Researcher: The target is a peptidase inhibitor family I36 protein from Kitasatospora sp. MMS16-BH015: MSTPAVSKKIALLGLAAASVLAGPAPAEAATTSVKVVRGHGLEACPADYLCLYENPDYNGSADARIWVIGEGKVDSLAASGGDDVARSAYMNANNRNARAYLYAEHAEHGAAVRMDQQVRRRLPAMDDLNGREENGDKVSHLNFDRQVSSTVFWRS

The starting nanobody, numbered sequentially like the target, is: QVQLVESGGGLVQAGGSLRLSCAASGYVSDIFGMGWFRQAPGKEREGVAAMDLVFGDTLYADSVKGRFTISRDKGKNTVYLQMDSLKPEDTATYYCAAIRVGVNAPPTIHWGQGTQVTVSS

Computed backbone of the complex, before any changes:
């Protein structure tokens, strides 16, 4: 007899039962959530991060740039040199609530692609994806190769 | 701060219908998901239905599939839960929840105060 997948249902849309009793958001300047490293392969993306890769297939077998992205919004990848560069992506977050949105324009504008646990955690190429236009219309065969300008990510 | 205001709860006979509404106000620019949870006395709070506000996709708990429908006003941070074919087992306090994601920060979950739904046999 199989165990019900209750927590899986909760995780699919990023809503969780746990409430966060937090004081005011920290006022201190946070370190940027985008770190640029060199590497290749899925193993070069740390656990609980979103990684954008300079080349297809997670840079293949040759080291190239990887944008390692923590939780939150990144309104522009330009400061890290990642605007309109990425050709593959990996969301290395195993929590069922984990989710990333990749946007074609800065500040979460333009067409978008979603990464989640149920459908897609890995994008070995980004030239033929399902996504949506800013007006909400769903689209297929969207070319996101070298198009990502902003991201939203949470791991739990 | 984000404020969530639920409405539409009440007492209904088994087989009947109710429509819940949840309006988000205040600092709403970074809300990426909204949904409904419920809690019956002596039970843990459970997810009922949720919507991805970027893609419009919906998700339902198995116990409510085919009976409950989550929807939204396009361009607004208001979601609805249409509850049809209600059963006594659906009796619970229903809570609206929203996920907000800020710049370089973990998501925060915001909860409404809850609205009571009572389904009598």
């Amino acid at each position: 007899m199989s165990t019900p997948a209750v927590s899986k249902k909760i995780a699919l849309l990023g809503l969780a039962a746990a409430s966060v009793l937090a004081g005011p958001a920290p006022a201190e300047a946070a370190t940027t959530s985008v770190k640029v490293v060199r590497g290749h392969g899925l193993e070069a993306c740390p656990a609980d991060y979103l990684c954008l890769y300079e080349n297809p297939d997670y840079n293949g077998s040759a080291d190239a740039r990887i944008w390692v992205i923590g939780e939150g919004k990144v309104d522009s990848l330009a400061a890290s040199g990642g605007d309109d560069v990425a050709r593959s992506a990996y969301m290395n977050a195993n929590n069922r609530n984990a989710r990333a949105y990749l946007y074609a324009e800065h500040a979460e504008h333009g067409a978008a692609v979603r990464m989640d646990q149920q459908v897609r955690r890995r994008l070995p190429a980004m030239d033929d994806l399902n996504g949506r236009e800013e007006n909400g219309d769903k689209v297929s065969h969207l070319n996101f190769d070298r198009q990502v300008s902003s991201t939203v990510f949470w791991r739990s | 701060q984000v404020q969530l205001v639920e409405s539409g709860g009440g007492l209904v006979q088994a087989g009947g219908s109710l429509r819940l509404s949840c309006a988000a106000s205040g600092y709403v620019s970074d809300i990426f998901g909204m949904g409904w949870f419920r809690q019956a006395p002596g039970k843990e709070r459970e997810g009922v239905a949720a919507m991805d506000l970027v893609f419009g996709d919906t998700l339902y708990a198995d116990s409510v599939k085919g009976r409950f429908t989550i929807s939204r006003d396009k361009g607004k941070n208001t979601v609805y839960l249409q509850m049809d074919s209600l059963k006594p087992e659906d009796t619970a306090t229903y809570y609206c929840a929203a996920i907000r994601v800020g710049v370089n920060a973990p998501p925060t979950i915001h909860w409404g105060q809850g609205t009571q739904v009572t389904v009598s046999s």

Modeller: All structures and binding effects here are computed predictions, not measurements.

Researcher: The first trial combines F55V, I99S and V103W in the binder. What happens?

Modeller: F55 in CDR2 lies against target Y101, A112, V113, R114, G131 and R132. In CDR3, I99 touches target L15 and W154, and V103 touches target K73. The variant is predicted to bind far worse. No reliable pose emerges, and the blame cannot be assigned to any one swap.

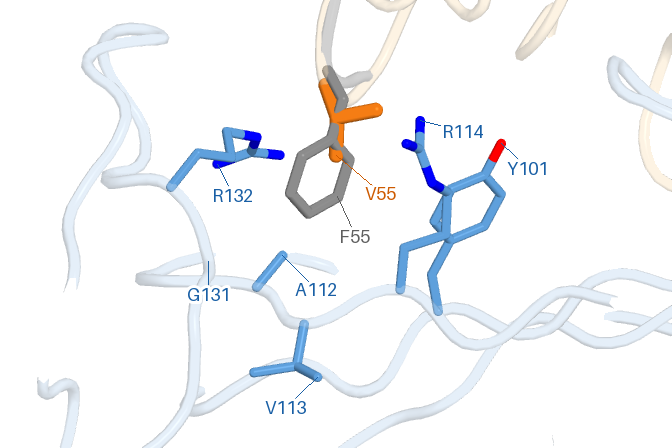
F55V overlaid on the parent's pose, with the old side chain gray, the new one orange, and target residues including Y101, R114 and R132 blue. Only one of the repeated predictions is pictured each time, with dashes for its possible hydrogen bonds; the discussion ignores those that don't recur across predictions.

Researcher: What about F55H alone?

Modeller: Replacing the phenyl ring on that same patch ranks far worse, again without a dependable pose. Histidine is aromatic but smaller and more polar, so it probably covers this surface poorly.

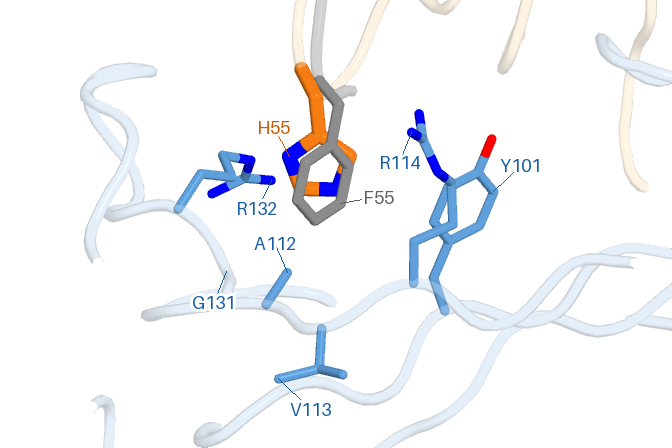
F55H overlaid on the parent's pose near target Y101, R114 and R132.

Researcher: And V101I in CDR3?

Modeller: Binder V101 nestles against target G72, V152 and W154. The swap is expected to reduce affinity. Isoleucine keeps those contacts, but binder A105 loses its backbone hydrogen bond to G72, suggesting that the extra bulk nudges the loop.

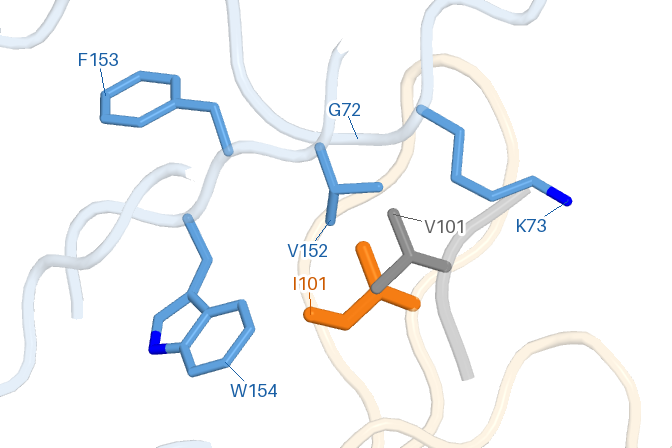
V101I beside target G72, V152 and W154.

Researcher: How does F55N fare?

Modeller: It removes the ring spanning target Y101, R114 and their neighbors, and is computed to be highly unfavorable. The pose is uncertain, but a small amide presumably cannot replace a broad nonpolar face.

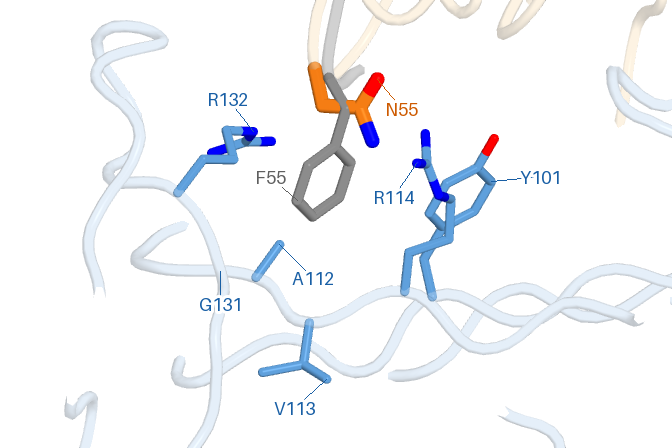
F55N overlaid on the parent's pose near target Y101, R114 and R132.

Researcher: What does D30Q do in CDR1?

Modeller: Binder D30 rests against target K73 and forms a salt bridge with it. Predicted binding is essentially unchanged. Glutamine only grazes K73, and binder A105 loses its bond to target G72, so neither interaction seems indispensable. The parent keeps D30.

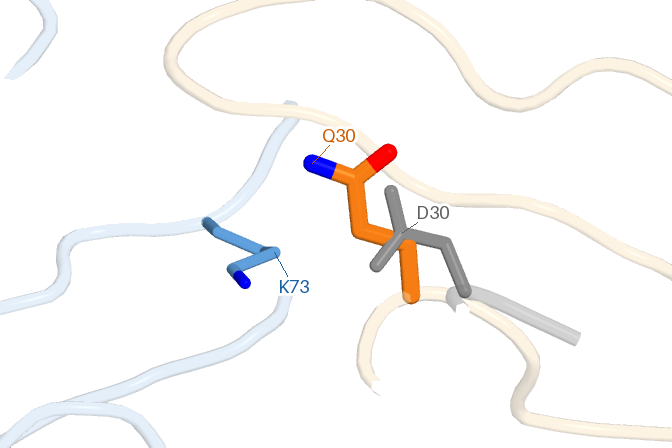
D30Q beside target K73.

Researcher: And P107F in CDR3?

Modeller: The proline sits against target W154. This swap is predicted to diminish binding sharply. Phenylalanine touches W154 and target S156, while binder A105 again loses its G72 bond. That loss is tolerated with D30Q, so excess bulk is a likelier cause.

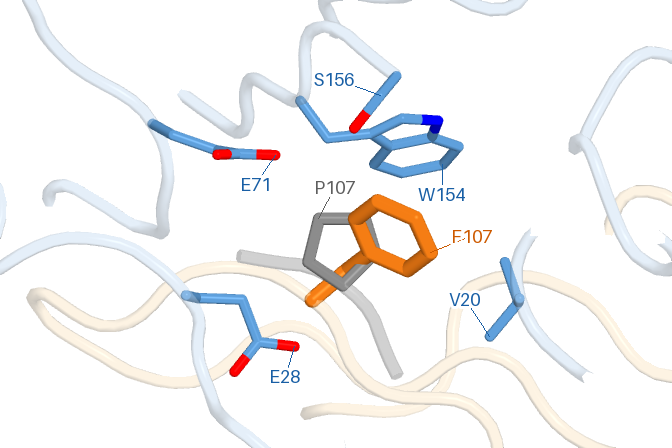
P107F with target E71, W154 and S156.

Researcher: What about V101F?

Modeller: This replaces the valine lodged among target G72, V152 and W154, and ranks far worse. No trustworthy pose results. Together with isoleucine, it suggests little room for anything larger than valine.

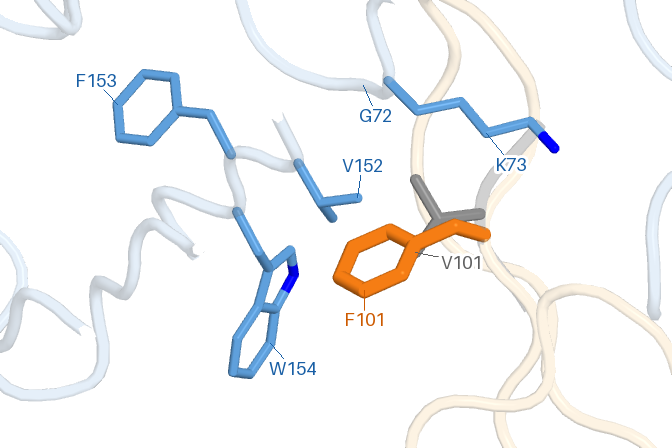
V101F near target G72, V152 and W154.

Researcher: How does V103N compare?

Modeller: Binder V103 leans on target K73. The variant is predicted to bind better and becomes the parent. Asparagine only brushes target K73 and D75, so contacts do not explain the gain. A polar group may simply suit these charged surroundings.

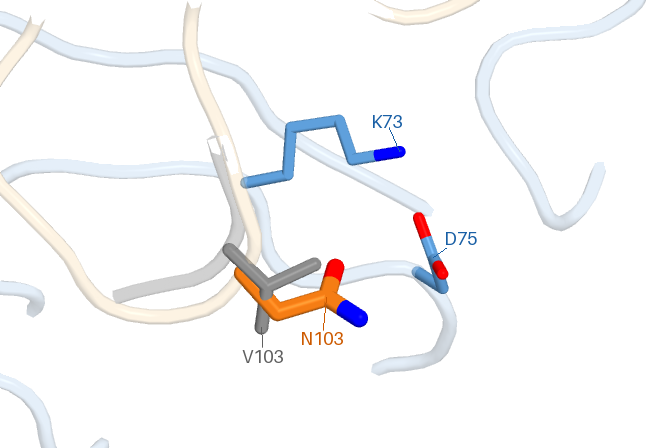
V103N beside target K73 and D75.

Researcher: What happens with G33V in CDR1?

Modeller: The glycine has only glancing contact with target L12 and L13. The swap is computed to be unfavorable. Valine reaches target W154 while binder I99 loses contact with it, so the two may compete for space.

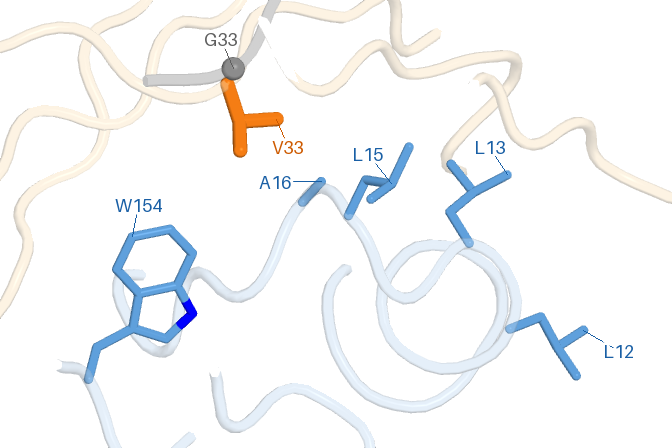
G33V with target L12, L13 and W154.

Researcher: And I99K?

Modeller: In this parent, I99 touches target L12 and W154. Lysine is expected to enhance affinity and is carried forward. It lies against target G14 and W154 and hydrogen-bonds to the backbone of target L13 and S156. Its carbon chain probably preserves packing while its amine adds polar anchoring.

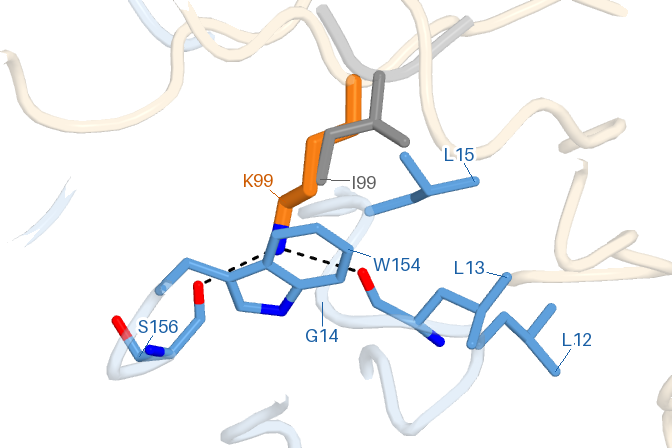
I99K among target L13, G14, W154 and S156.

Researcher: What do M34V, A50V and D52W do together?

Modeller: Binder M34 skims target L15, and A50 touches target L12. Binder D52 forms salt bridges with target R99 and R114 and hydrogen-bonds to target Y101. The combination is predicted to bind far worse. The pose shifts, neither valine holds a steady contact, and tryptophan meets target N97, R99 and W154. New salt bridges form elsewhere, but binder V54 loses its backbone hydrogen bond to target R132. Removing the acid between the arginines is a plausible cause, though it is not isolated.

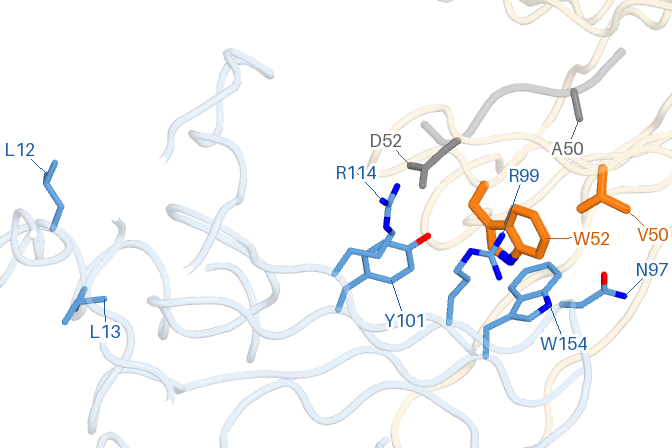
D52W and A50V with target L12, R99, Y101, R114 and W154.

Researcher: What about N103Q?

Modeller: Binder N103 lightly contacts target E28, K73 and D75. The variant ranks about level, so asparagine stays. The longer glutamine settles against K73 and D75 and hydrogen-bonds to D75, without evident benefit.

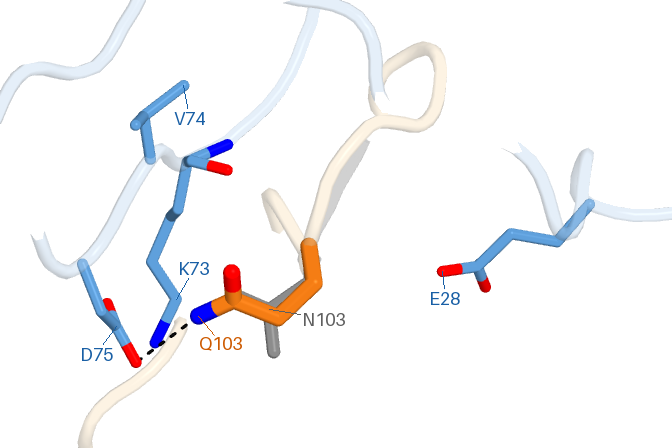
N103Q near target E28, K73 and D75.

Researcher: And N103R?

Modeller: Starting from the same light contacts, expected affinity hardly moves, and the parent stands. Arginine lies along target K73 and forms a salt bridge with target D75. The cost of shedding water and ordering a long side chain may offset that pairing.

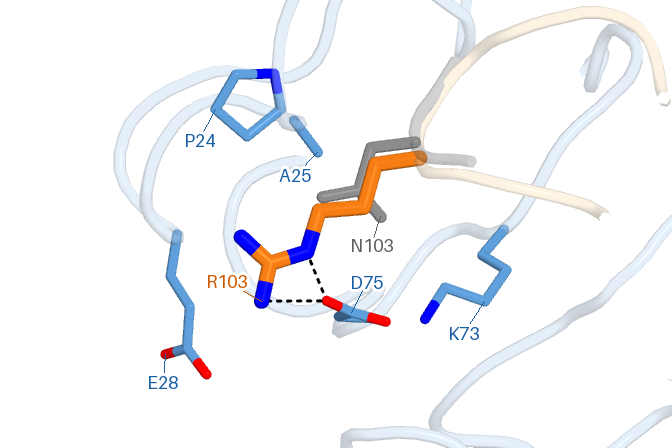
N103R near target E28, K73 and D75.

Researcher: How does P106S fare in CDR3?

Modeller: Binder P106 touches target P26. The swap is computed to be neutral and is not kept. Serine hydrogen-bonds to target E71, apparently an even trade for the lost packing.

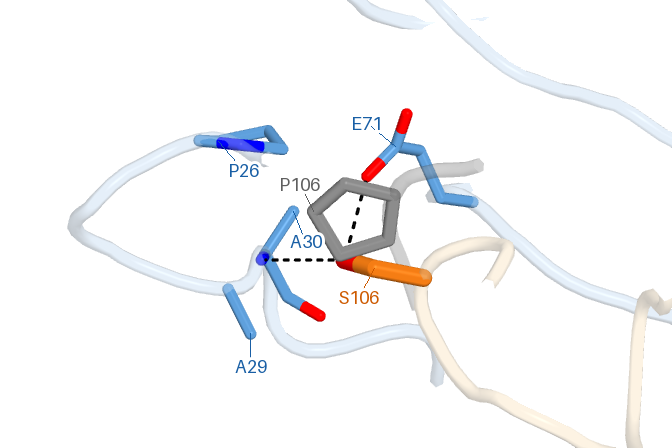
P106S with target P26 and E71.

Researcher: What about combining G33D, G102K and P107A?

Modeller: Binder G33 grazes target L13 and L15, G102 pairs backbone to backbone with target K73, and P107 rests on target W154. The combination is predicted to boost binding and becomes the parent. Aspartate touches W154 and forms a salt bridge with target R99, while lysine and alanine keep their predecessors' contacts. Binder F32 gains packing against target Y101, as do binder V101 and N103 against K73, although binder K99 loses its bond to target L13. The salt bridge might explain why aspartate differs from valine at position 33, but no single swap can take the credit.

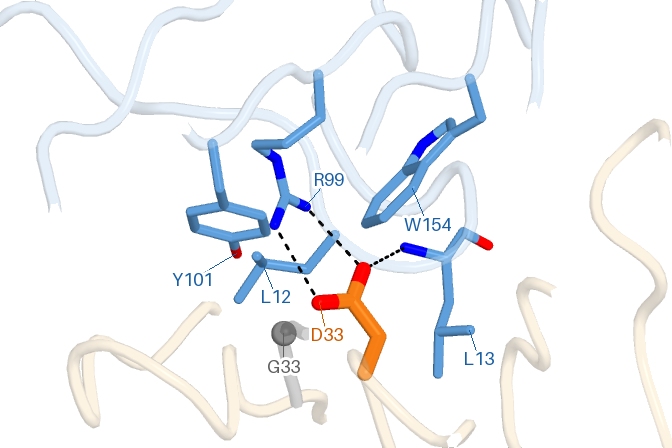
G33D beside target R99, Y101 and W154.

Researcher: And K99M?

Modeller: Binder K99 lies against target W154 and hydrogen-bonds to the backbone of target S156. Methionine is expected to reduce affinity greatly. It touches target G14, L15 and W154, but the pose shifts, breaking binder V54's bond to target R132 and binder D57's salt bridge with target K138. Like isoleucine, it lacks the charged tip that seems to matter here.

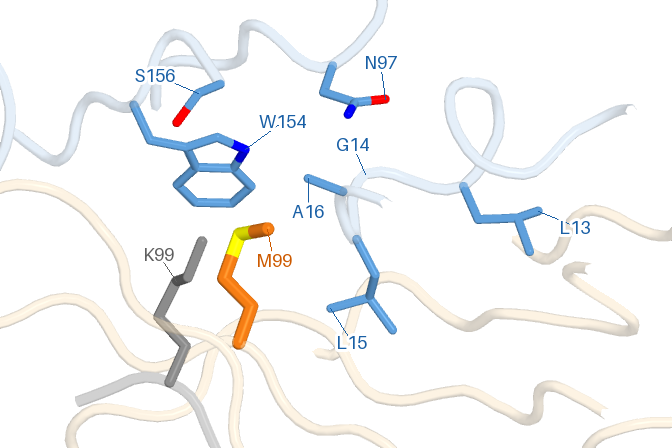
K99M among target G14, L15, W154 and S156.

Researcher: Which design is best overall?

Modeller: The one carrying G33D, I99K, G102K, V103N and P107A, which has a confidently modelled interface and is predicted to bind far better than the start: QVQLVESGGGLVQAGGSLRLSCAASGYVSDIFDMGWFRQAPGKEREGVAAMDLVFGDTLYADSVKGRFTISRDKGKNTVYLQMDSLKPEDTATYYCAAKRVKNNAPATIHWGQGTQVTVSS

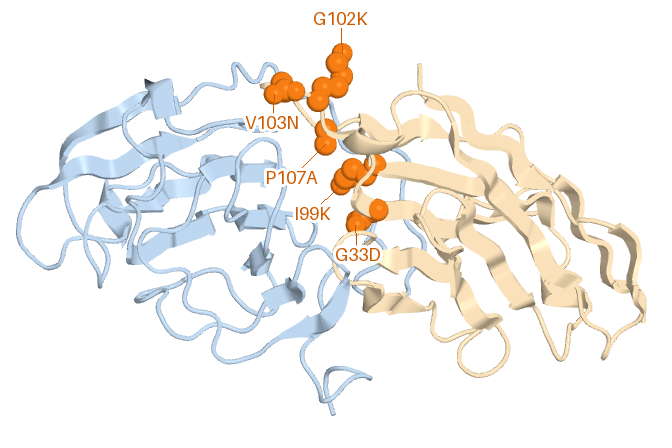
The final complex, with the target pale blue, the binder pale orange and side chains that differ from the start as orange spheres.

Researcher: What does this target want from a binder?

Modeller: The predictions favor phenylalanine at binder position 55, covering the strands around target Y101 and R114. Nearby, binder aspartates 33, 52 and 57 complement target R99, R114 and K138, though their individual contributions are untested.

Around target W154, they favor lysine at binder position 99, a compact valine at 101, and a small residue such as proline or alanine at 107. CDR3 also pairs its backbone with target E71, G72 and K73, and its position 103 prefers a polar side chain, with asparagine, glutamine and arginine about equal.

They argue against smaller or more polar residues at 55, added bulk at 101 or 107, valine at 33, and a purely nonpolar side chain at 99.